Student: This site pulls a binder two ways. Acidic and basic side chains sit close together on the target, with greasy leucine, phenylalanine and proline surfaces between them, so a binder has to match charges and still bury oily groups. The target is a GST C-terminal domain-containing protein from Aspergillaceae, and the binder is a nanobody. Here are the two chains, each numbered straight through from its first residue.
Target: MNVFDEEKRGFTALYTPSRSEDGITVAILLELLRQPHSVHIVDKVEAINDVEARNTATLLPAIVDTADSGVKKIIDGNLITEYLLGRYDKDLKLSCPEGSNQAREVDDWLSFLNGSAHHFQPPSGDNLSGEETTPSVREVLRIYLHLEQQLQKMLTQYLVGSRLTLADLVAFPFAATADSYGLDLERFPQVTALYNRLMSEHFVRRALAAVKIA
Starting nanobody: QVQLQESGGGLVQAGGSLRLSCTVSGRDDNVLLTGWFRQAAGKGREFVAAMGSRSGRTYHTDSVKGRFTISKDSAKNTMYLQMNSLKPEDTAVYYCAHLTSDSRFYRAENYDNWGQGTQVTVSS

The predicted pose of the binder on its target:
Amino acid sequence: MNVFDEEKRGFTALYTPSRSEDGITVAILLELLRQPHSVHIVDKVEAINDVEARNTATLLPAIVDTADSGVKKIIDGNLITEYLLGRYDKDLKLSCPEGSNQAREVDDWLSFLNGSAHHFQPPSGDNLSGEETTPSVREVLRIYLHLEQQLQKMLTQYLVGSRLTLADLVAFPFAATADSYGLDLERFPQVTALYNRLMSEHFVRRALAAVKIA
Amino acid sequence: QVQLQESGGGLVQAGGSLRLSCTVSGRDDNVLLTGWFRQAAGKGREFVAAMGSRSGRTYHTDSVKGRFTISKDSAKNTMYLQMNSLKPEDTAVYYCAHLTSDSRFYRAENYDNWGQGTQVTVSS
């Protein structure tokens, strides 16, 4: 960790339900990027104890990101990863060069994972809150089967080549919360291997502890 | 300067298909989403669909879910809106736009940079 990088970084407060797949992804991302942060377990936006965030956020997870300048930004839902990578991943730890083959493979995985896992109803009338639904067991099973097929076919350590990408961080929470869906990881050797590989990382274990999973 | 240009509009019969393109000149690493909006005559701009710049997550308004598909080709800096099973009520000028902050991506006023639009007309 570079001392000058630490001194230039602000602080990020994460508000998330404990078993939110998106919340787990954000927690891991904050650890990996070495962003100073806190994790606050809340079940709904109304339970956020920061007044500005409670009045601004419409979805969980949500972050309050206070820059070194003191300027605060409140980002929620699936935009958080877009924000964090754009602002804090300048060394390309998780980002791939735009237009590269690796970037295309990451985009393909994210499109599959997003299309399988999320149904979002837009706000209506005076109710500005959107709703994000938890995926069904059938949707999670479809994710597992696809992961199993592709990992077995590619024989790679990670979903895209030999390095960690955002695709792994978005996929991993579905394995980490398998018991919420009544799924047995032992029936999926490649998904289990991916789970164990990410669990071997201290930053992953710290993130899971912070969101109250391990 | 980043500029957005829509293309692919035209006249089509009800039940037909069109593919719109949103080509981006330049780069802005602060873009969170690229969205599609539409504006029917005499109405405001209505959210249609959006895609995350890095995550690839997609969003669709209920009236187009299952009929419209958003995708991208990062090598060409182009986002696509595939429109199938078109209905006369889909008739509008279609715009693409960038979102760089605020998470309320259904609101047109939160988008910072807009294309000039492309007309889609669906005849009965």

Tutor: One caution covers everything that follows: both the structures and the verdicts on binding are computed by a model, and nothing here has been measured. In the starting complex, the first binding loop (CDR1) lies along the target helix containing Leu79 and Glu82. The second (CDR2) reaches Glu82, Asn78 and Asn114, and the third (CDR3) spans Asp76 to Phe120 and Pro123.

Student: Start in CDR2 with p.Arg57Thr + p.Tyr59Asn. The binder's Arg57 pairs with the target's Asp22 and also touches Asn78, Asn114 and His118. Tyr59 hydrogen-bonds to Asn78 and lies against Phe120. What happens without them?

Tutor: Predicted affinity is essentially unchanged, so the template stays as it was. Thr57 keeps contact with Asn78 and Asn114 but loses the charge pair, while Asn59 only grazes the loop around Phe120. The lost contacts probably contribute little here, or the two mutations offset each other.

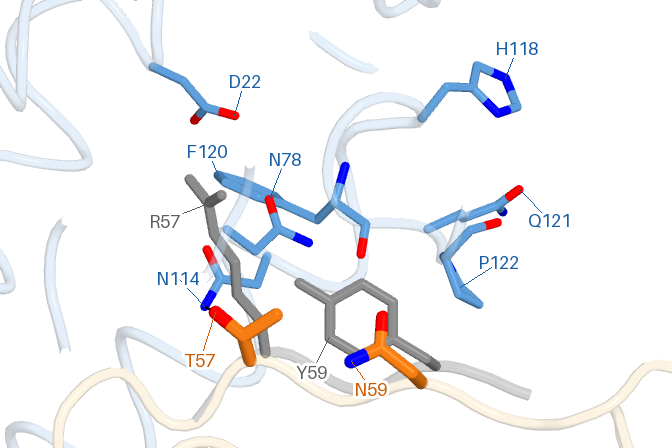
Close-up of p.Arg57Thr + p.Tyr59Asn, old side chains gray and new ones orange, with target residues Asp22, Asn78, Asn114, His118, Phe120, Gln121 and Pro122 in blue. Only one of the repeated predictions is pictured each time, with dashes for its possible hydrogen bonds; the text counts only contacts that most of the models share.

Student: Now CDR3, with p.Ser103Arg. Ser103 is small and hydrogen-bonds to the target's Asp76. Could arginine pair with that acid?

Tutor: The mutant is predicted to bind far worse, and the template is kept. The model finds no reliable placement for Arg103, so its contacts can't be read. Opposite charge alone evidently isn't enough; the likely problem is fitting a long side chain where a small one sat.

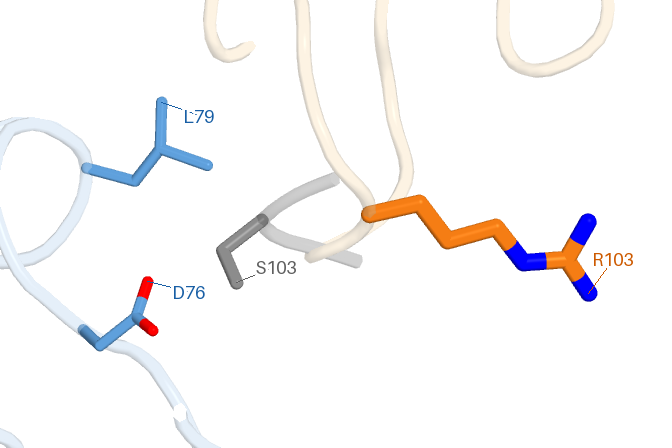
Close-up of p.Ser103Arg with target residues Asp76 and Leu79.

Student: Next, p.Ser101Asp + p.Phe105Tyr, also in CDR3. Ser101 has no lasting contact with the target, and Phe105 rests on the target's Phe120. What do an added acid and an added hydroxyl do?

Tutor: Together they are predicted to strengthen binding, and this double mutant becomes the new template. Asp101 forms salt bridges with the target's Lys72 and Arg87, while Tyr105 stays on Phe120 and adds Pro122. The binder's Arg54 also pairs with Glu82. An acid facing two basic residues is a plausible source of the gain, but the mutations came together, so neither can be credited alone.

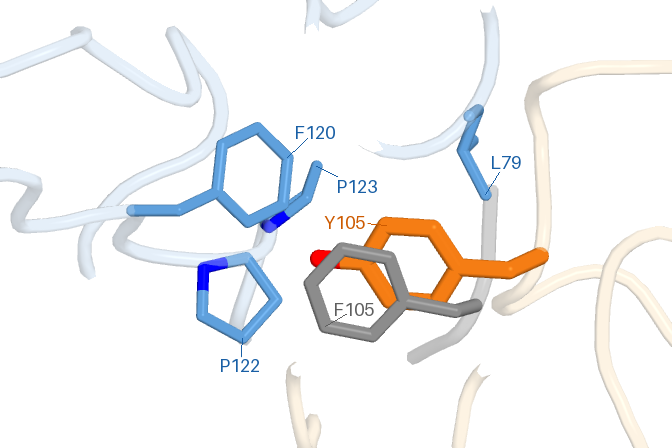
Close-up of p.Phe105Tyr with target residues Leu79, Phe120, Pro122 and Pro123.

Student: From that template, take p.Gly52Arg + p.Ser53Arg in CDR2. Gly52 only brushes Glu82, and Ser53 hydrogen-bonds to Glu82 through its own backbone. Would two positive charges suit that acid?

Tutor: The pair is predicted to destabilize the complex severely, so the template doesn't change. Neither arginine gets a trustworthy position. Two bulky side chains probably disturb a close backbone contact, though the test can't say which does more harm.

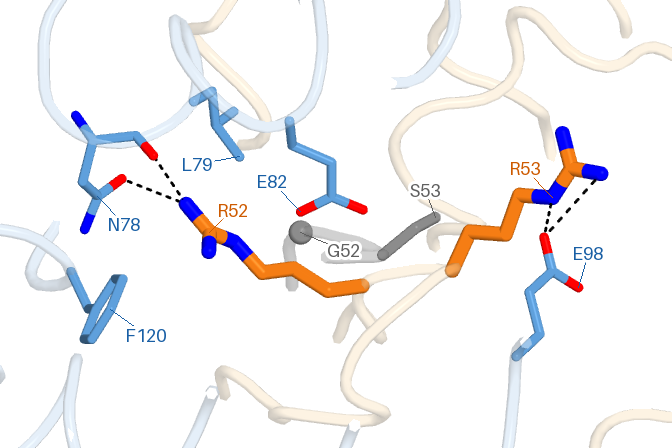
Close-up of p.Gly52Arg + p.Ser53Arg with target residues Asn78, Leu79, Glu82, Glu98 and Phe120.

Student: Then something gentler at 53: p.Ser53Asn + p.Tyr106Asn. Ser53 makes that same backbone hydrogen bond, and Tyr106, in CDR3, covers the target's Pro123.

Tutor: Predicted affinity is lower, and the template stands. Asn53 keeps the backbone bond to Glu82, but Asn106 loses its hold on the target, and Arg54's salt bridge with Glu82 disappears too. Losing an aromatic ring from a proline surface is a reasonable suspect, but the pairing leaves the share of each mutation open.

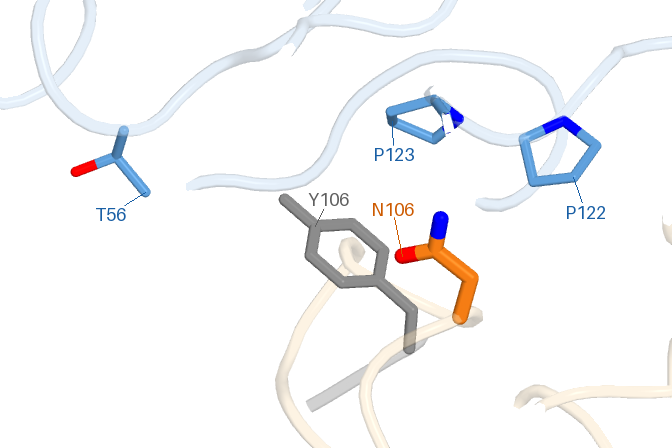
Close-up of p.Tyr106Asn with target residues Thr56, Pro122 and Pro123.

Student: Over to CDR1 and p.Asp29Arg, a full reversal of charge. Asp29 sits against the target's Gly86.

Tutor: This mutant is predicted to bind better, and it becomes the template. Arg29 hydrogen-bonds to the backbone of Leu85 and Asp89. Nearby, the backbones of Asn30 and Thr100 now bond to the target's Arg87, although Tyr105 gives up Phe120. The likely benefit is reach: arginine is long and polar enough to find backbone partners that aspartate did not.

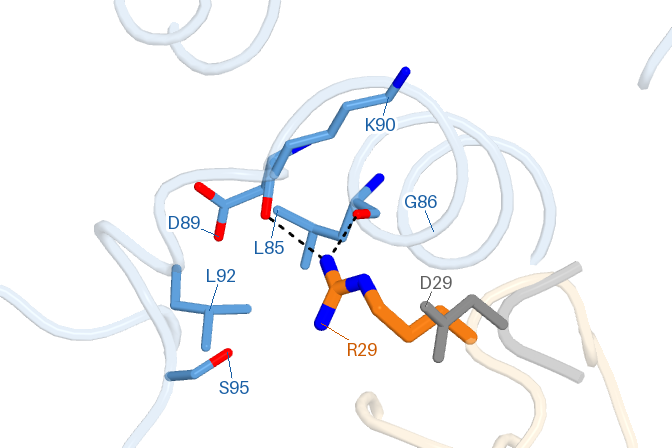
Close-up of p.Asp29Arg with target residues Leu85, Gly86, Asp89, Lys90, Leu92 and Ser95.

Student: With Arg29 in place, how does p.Ser53Asn + p.Asp101Gln do? Ser53 still has its backbone bond to Glu82, and Asp101 holds its salt bridges with Lys72 and Arg87.

Tutor: It is predicted to weaken binding, so Asp101 and Ser53 both remain in the template. Gln101 still touches Lys72 but carries no charge to pair with it or with Arg87. Asn53 again keeps the backbone bond. The lost charge pairing is the likelier cause, without being isolated from the change at 53.

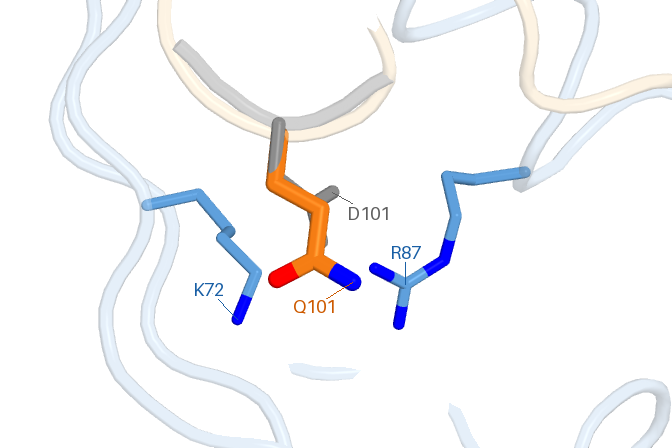
Close-up of p.Asp101Gln with target residues Lys72 and Arg87.

Student: What about p.Arg107Phe, further along CDR3? Arg107 forms a salt bridge with the target's Glu52.

Tutor: No real change in binding is predicted, and the template keeps Arg107. Phe107 finds no dependable partner, and Tyr105 loses a hydrogen bond to the backbone of Pro123. That salt bridge probably adds little to the predicted binding.

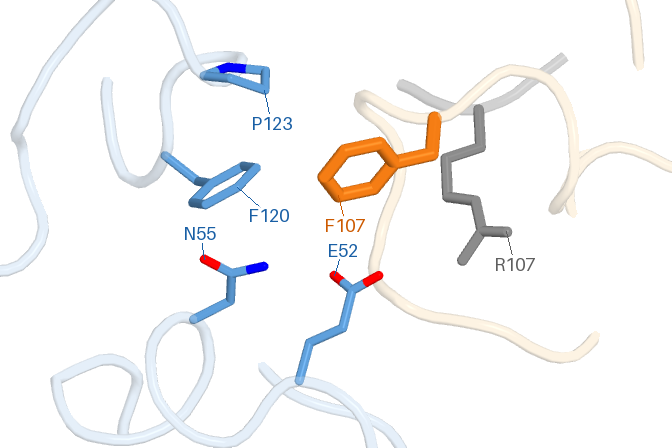
Close-up of p.Arg107Phe with target residues Glu52, Asn55, Phe120 and Pro123.

Student: Next, p.Asn30Asp + p.Ser103Met. In CDR1, Asn30 bonds to Arg87 through both backbone and side chain. In CDR3, Ser103 touches Ile75 and hydrogen-bonds to its backbone. An acid near arginine and an oily chain near isoleucine both sound sensible.

Tutor: Even so, the double mutant is predicted to bind far worse, and the template is retained. Neither new side chain is placed with confidence, so the contacts offer no explanation. Methionine's extra bulk at 103 is one possible cause, but the change at Asn30 may matter as much.

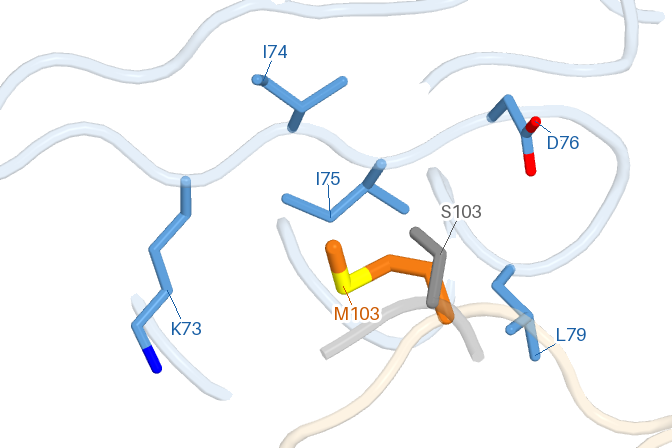
Close-up of p.Ser103Met with target residues Lys73, Ile74, Ile75, Asp76 and Leu79.

Student: Try more oily surface in CDR1: p.Leu32Trp. Leu32 lies over the target's Glu82 and Tyr83.

Tutor: Predicted affinity holds level, so Leu32 stays. Trp32 keeps both neighbors and adds Ile74 and Leu79, but Asn30 loses all its contacts with Arg87. The wider greasy contact may simply be paid for by that loss.

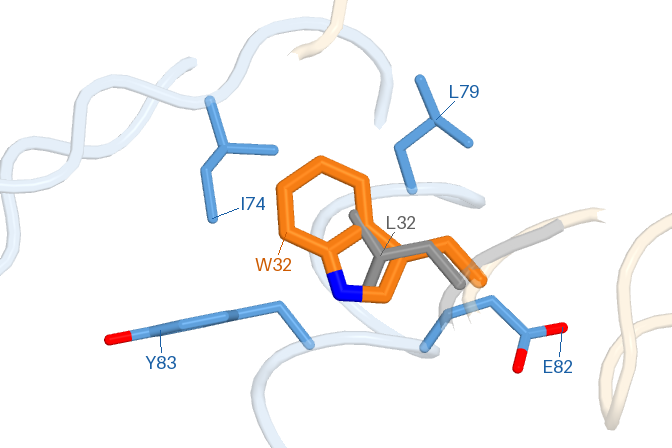
Close-up of p.Leu32Trp with target residues Ile74, Leu79, Glu82 and Tyr83.

Student: And its neighbor, p.Leu33Gln? Leu33 rests against the target's Leu79.

Tutor: That one is predicted to destabilize the complex, and the template keeps its leucine. Gln33 still meets Leu79, but the whole binder shifts, and Asp101 trades Lys72 for Lys73. A polar amide is probably a poorer match than leucine for an oily neighbor.

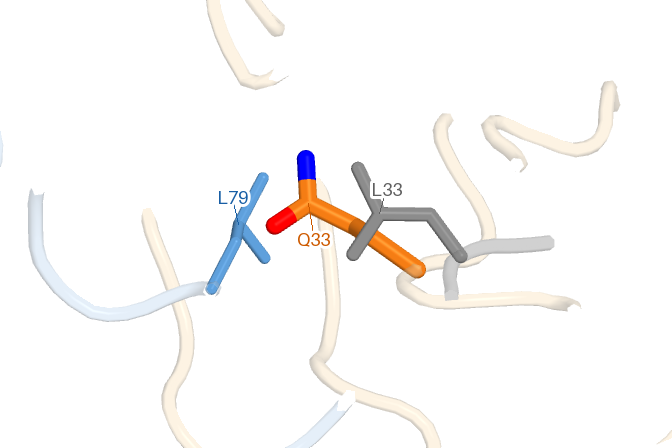
Close-up of p.Leu33Gln with target residue Leu79.

Student: Back to CDR2 for p.Tyr59Arg. In this template Tyr59 hydrogen-bonds to Asp76 and covers Pro122.

Tutor: The predicted binding barely moves, so the tyrosine is kept. Arg59 hydrogen-bonds to Asn78 instead, and the binder settles differently, with Arg57 regaining Asp22 and Asn114. New polar contacts may make up for the lost ones.

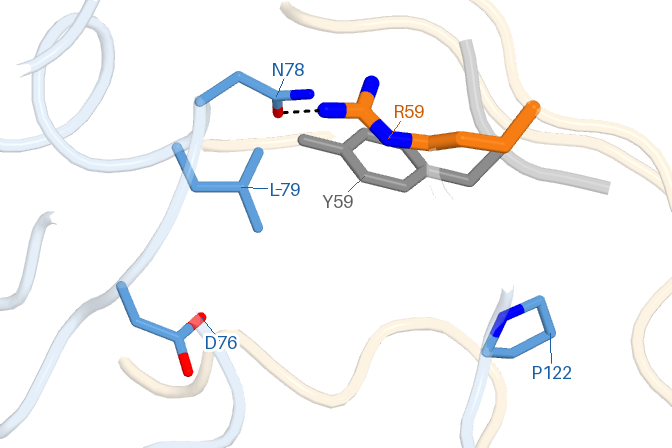
Close-up of p.Tyr59Arg with target residues Asp76, Asn78, Leu79 and Pro122.

Student: Then p.Tyr59Thr, which is much smaller, replacing the same contacts with Asp76 and Pro122?

Tutor: This time the mutant is predicted to bind worse, and Tyr59 remains. Thr59 reaches Phe120 but loses the bond to Asp76. Small size is a tempting reason, yet asparagine at 59 did no net harm alongside p.Arg57Thr in the starting design. The contacts don't settle the difference.

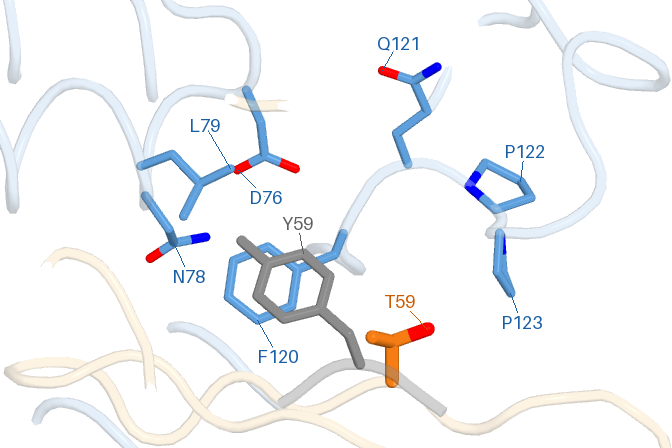
Close-up of p.Tyr59Thr with target residues Asp76, Asn78, Leu79, Phe120, Gln121, Pro122 and Pro123.

Student: Does position 107 behave differently with p.Arg107Tyr? The old partner is again Glu52.

Tutor: It is predicted to leave affinity where it was, so Arg107 stays in the template. Tyr107 merely skims the target's Leu128, while Tyr106 regains Pro123. As with phenylalanine, losing the Glu52 pair carries no clear predicted cost.

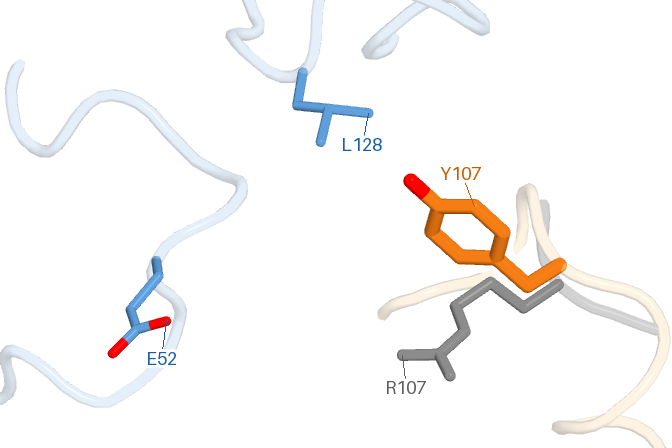
Close-up of p.Arg107Tyr with target residues Glu52 and Leu128.

Student: What does p.Tyr105Glu do? Tyr105 touches Pro123 and Ser124 and hydrogen-bonds to the backbone of Pro123.

Tutor: The mutant is predicted to weaken binding greatly, and Tyr105 is kept. Glu105 makes no stable contact, the binder shifts, and Arg29 and Asn30 lose hydrogen bonds to Asp89 and Arg87. A charged side chain is likely a poor replacement for an aromatic ring beside prolines.

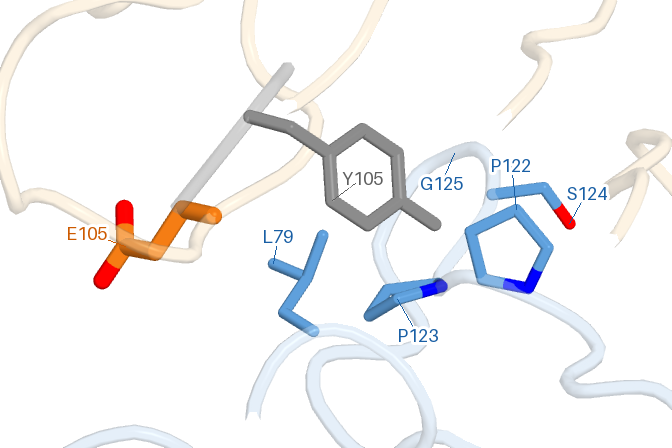
Close-up of p.Tyr105Glu with target residues Leu79, Pro122, Pro123, Ser124 and Gly125.

Student: A tiny step now, p.Ser55Thr in CDR2. Ser55 touches Asn78, and it hydrogen-bonds to Glu82 and Asn114 through its backbone and to Glu82 through its side chain.

Tutor: It is predicted to stabilize the complex, and Thr55 joins the template. Every one of those contacts survives, and the side chain now also lies against Thr81 and Glu82. The extra methyl group probably fills space without disturbing the hydrogen bonds.

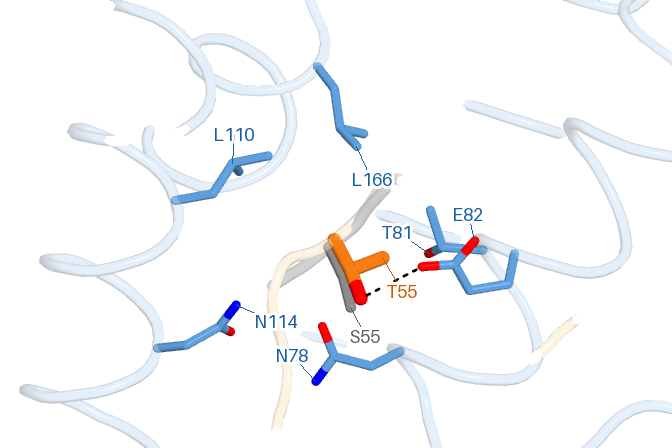
Close-up of p.Ser55Thr with target residues Asn78, Thr81, Glu82, Leu110, Asn114 and Leu166.

Student: Does p.Thr58Tyr, close by, add anything? Thr58 has no lasting contact with the target.

Tutor: Predicted affinity is neither higher nor lower in any meaningful way, so Thr58 stays. Tyr58 doesn't engage the target either. It probably points away from the interface, where a larger ring has little to gain.

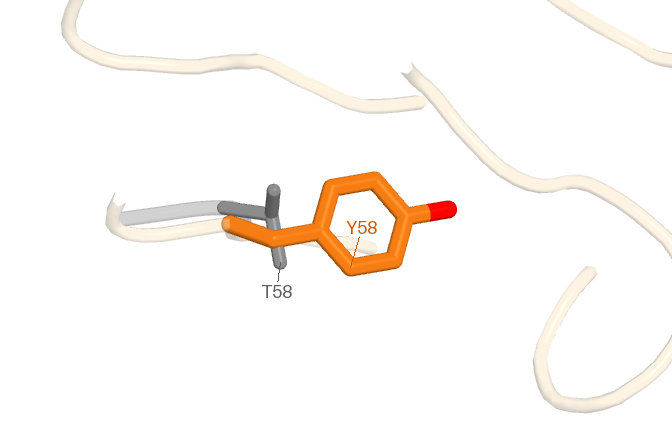
Close-up of p.Thr58Tyr, with no target residue close enough to be drawn.

Student: And p.Asp101Arg + p.Asp102Gln in CDR3? Asp101 pairs with the target's Lys72, and Asp102 lightly meets Ile74.

Tutor: Binding is predicted to be much worse, and the template is unchanged. Arg101 loses the salt bridge and has only a faint contact with Ile75; Gln102 lightly meets Ile75 and Leu79. Placing a positive charge near Lys72 likely hurts, though the change at 102 may share the blame.

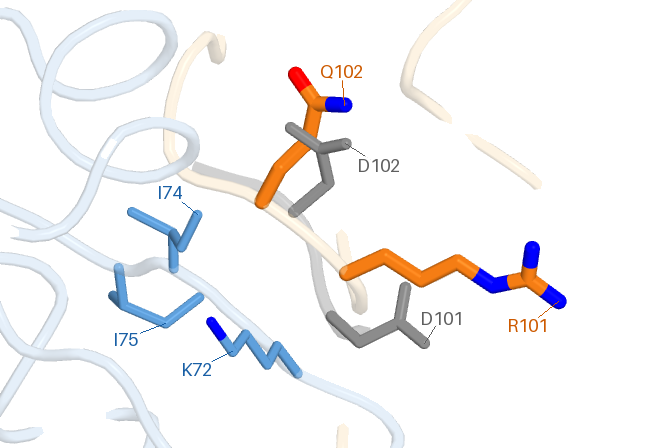
Close-up of p.Asp101Arg + p.Asp102Gln with target residues Lys72, Ile74 and Ile75.

Student: So which design stands as the overall best?

Tutor: The template carrying p.Asp29Arg + p.Ser55Thr + p.Ser101Asp + p.Phe105Tyr. It is predicted to bind far better than the starting nanobody.
Final nanobody: QVQLQESGGGLVQAGGSLRLSCTVSGRDRNVLLTGWFRQAAGKGREFVAAMGSRTGRTYHTDSVKGRFTISKDSAKNTMYLQMNSLKPEDTAVYYCAHLTDDSRYYRAENYDNWGQGTQVTVSS

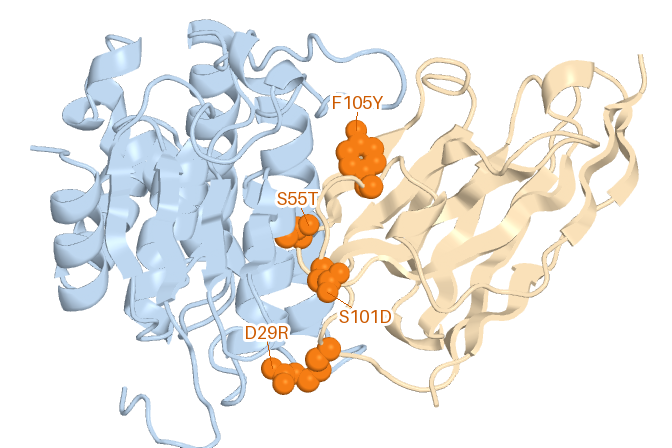
The whole final complex, target pale blue and nanobody pale orange, with the side chains that differ from the start shown as orange spheres.

Student: What, then, does this target want from a binder?

Tutor: The predictions favor an acid at binder position 101, facing the target's Lys72. Glutamine and arginine there both came with weaker predicted binding, though each had a companion mutation. They favor a long, polar arginine at 29 to reach the backbone of Leu85 and Asp89, and leucine at 33 against Leu79.

At 105 they favor an aromatic ring beside the prolines, and glutamate is one to avoid. Tyr106 probably helps on the same surface, but its loss was tested only alongside p.Ser53Asn. At 55, threonine suits the spot by Asn78, Thr81 and Glu82: slightly larger than serine, with the same hydrogen bonds.

Keep 103 small and polar, since arginine did badly alone and methionine did badly in a pair. Be wary of bulk at 52 and 53, where the backbone of Ser53 meets Glu82. Positions 32, 58 and 107 tolerate the changes tried, while 59 accepts some and not others. Arg27 with Glu98, and the binder's own Lys72 with the target's Asp107, are charge pairs in the final model that no mutation tested, so keeping them is the cautious choice.

The broad lesson is to match charge where a partner is within reach, keep oily and aromatic groups on the greasy patches, and avoid forcing large side chains into close contacts.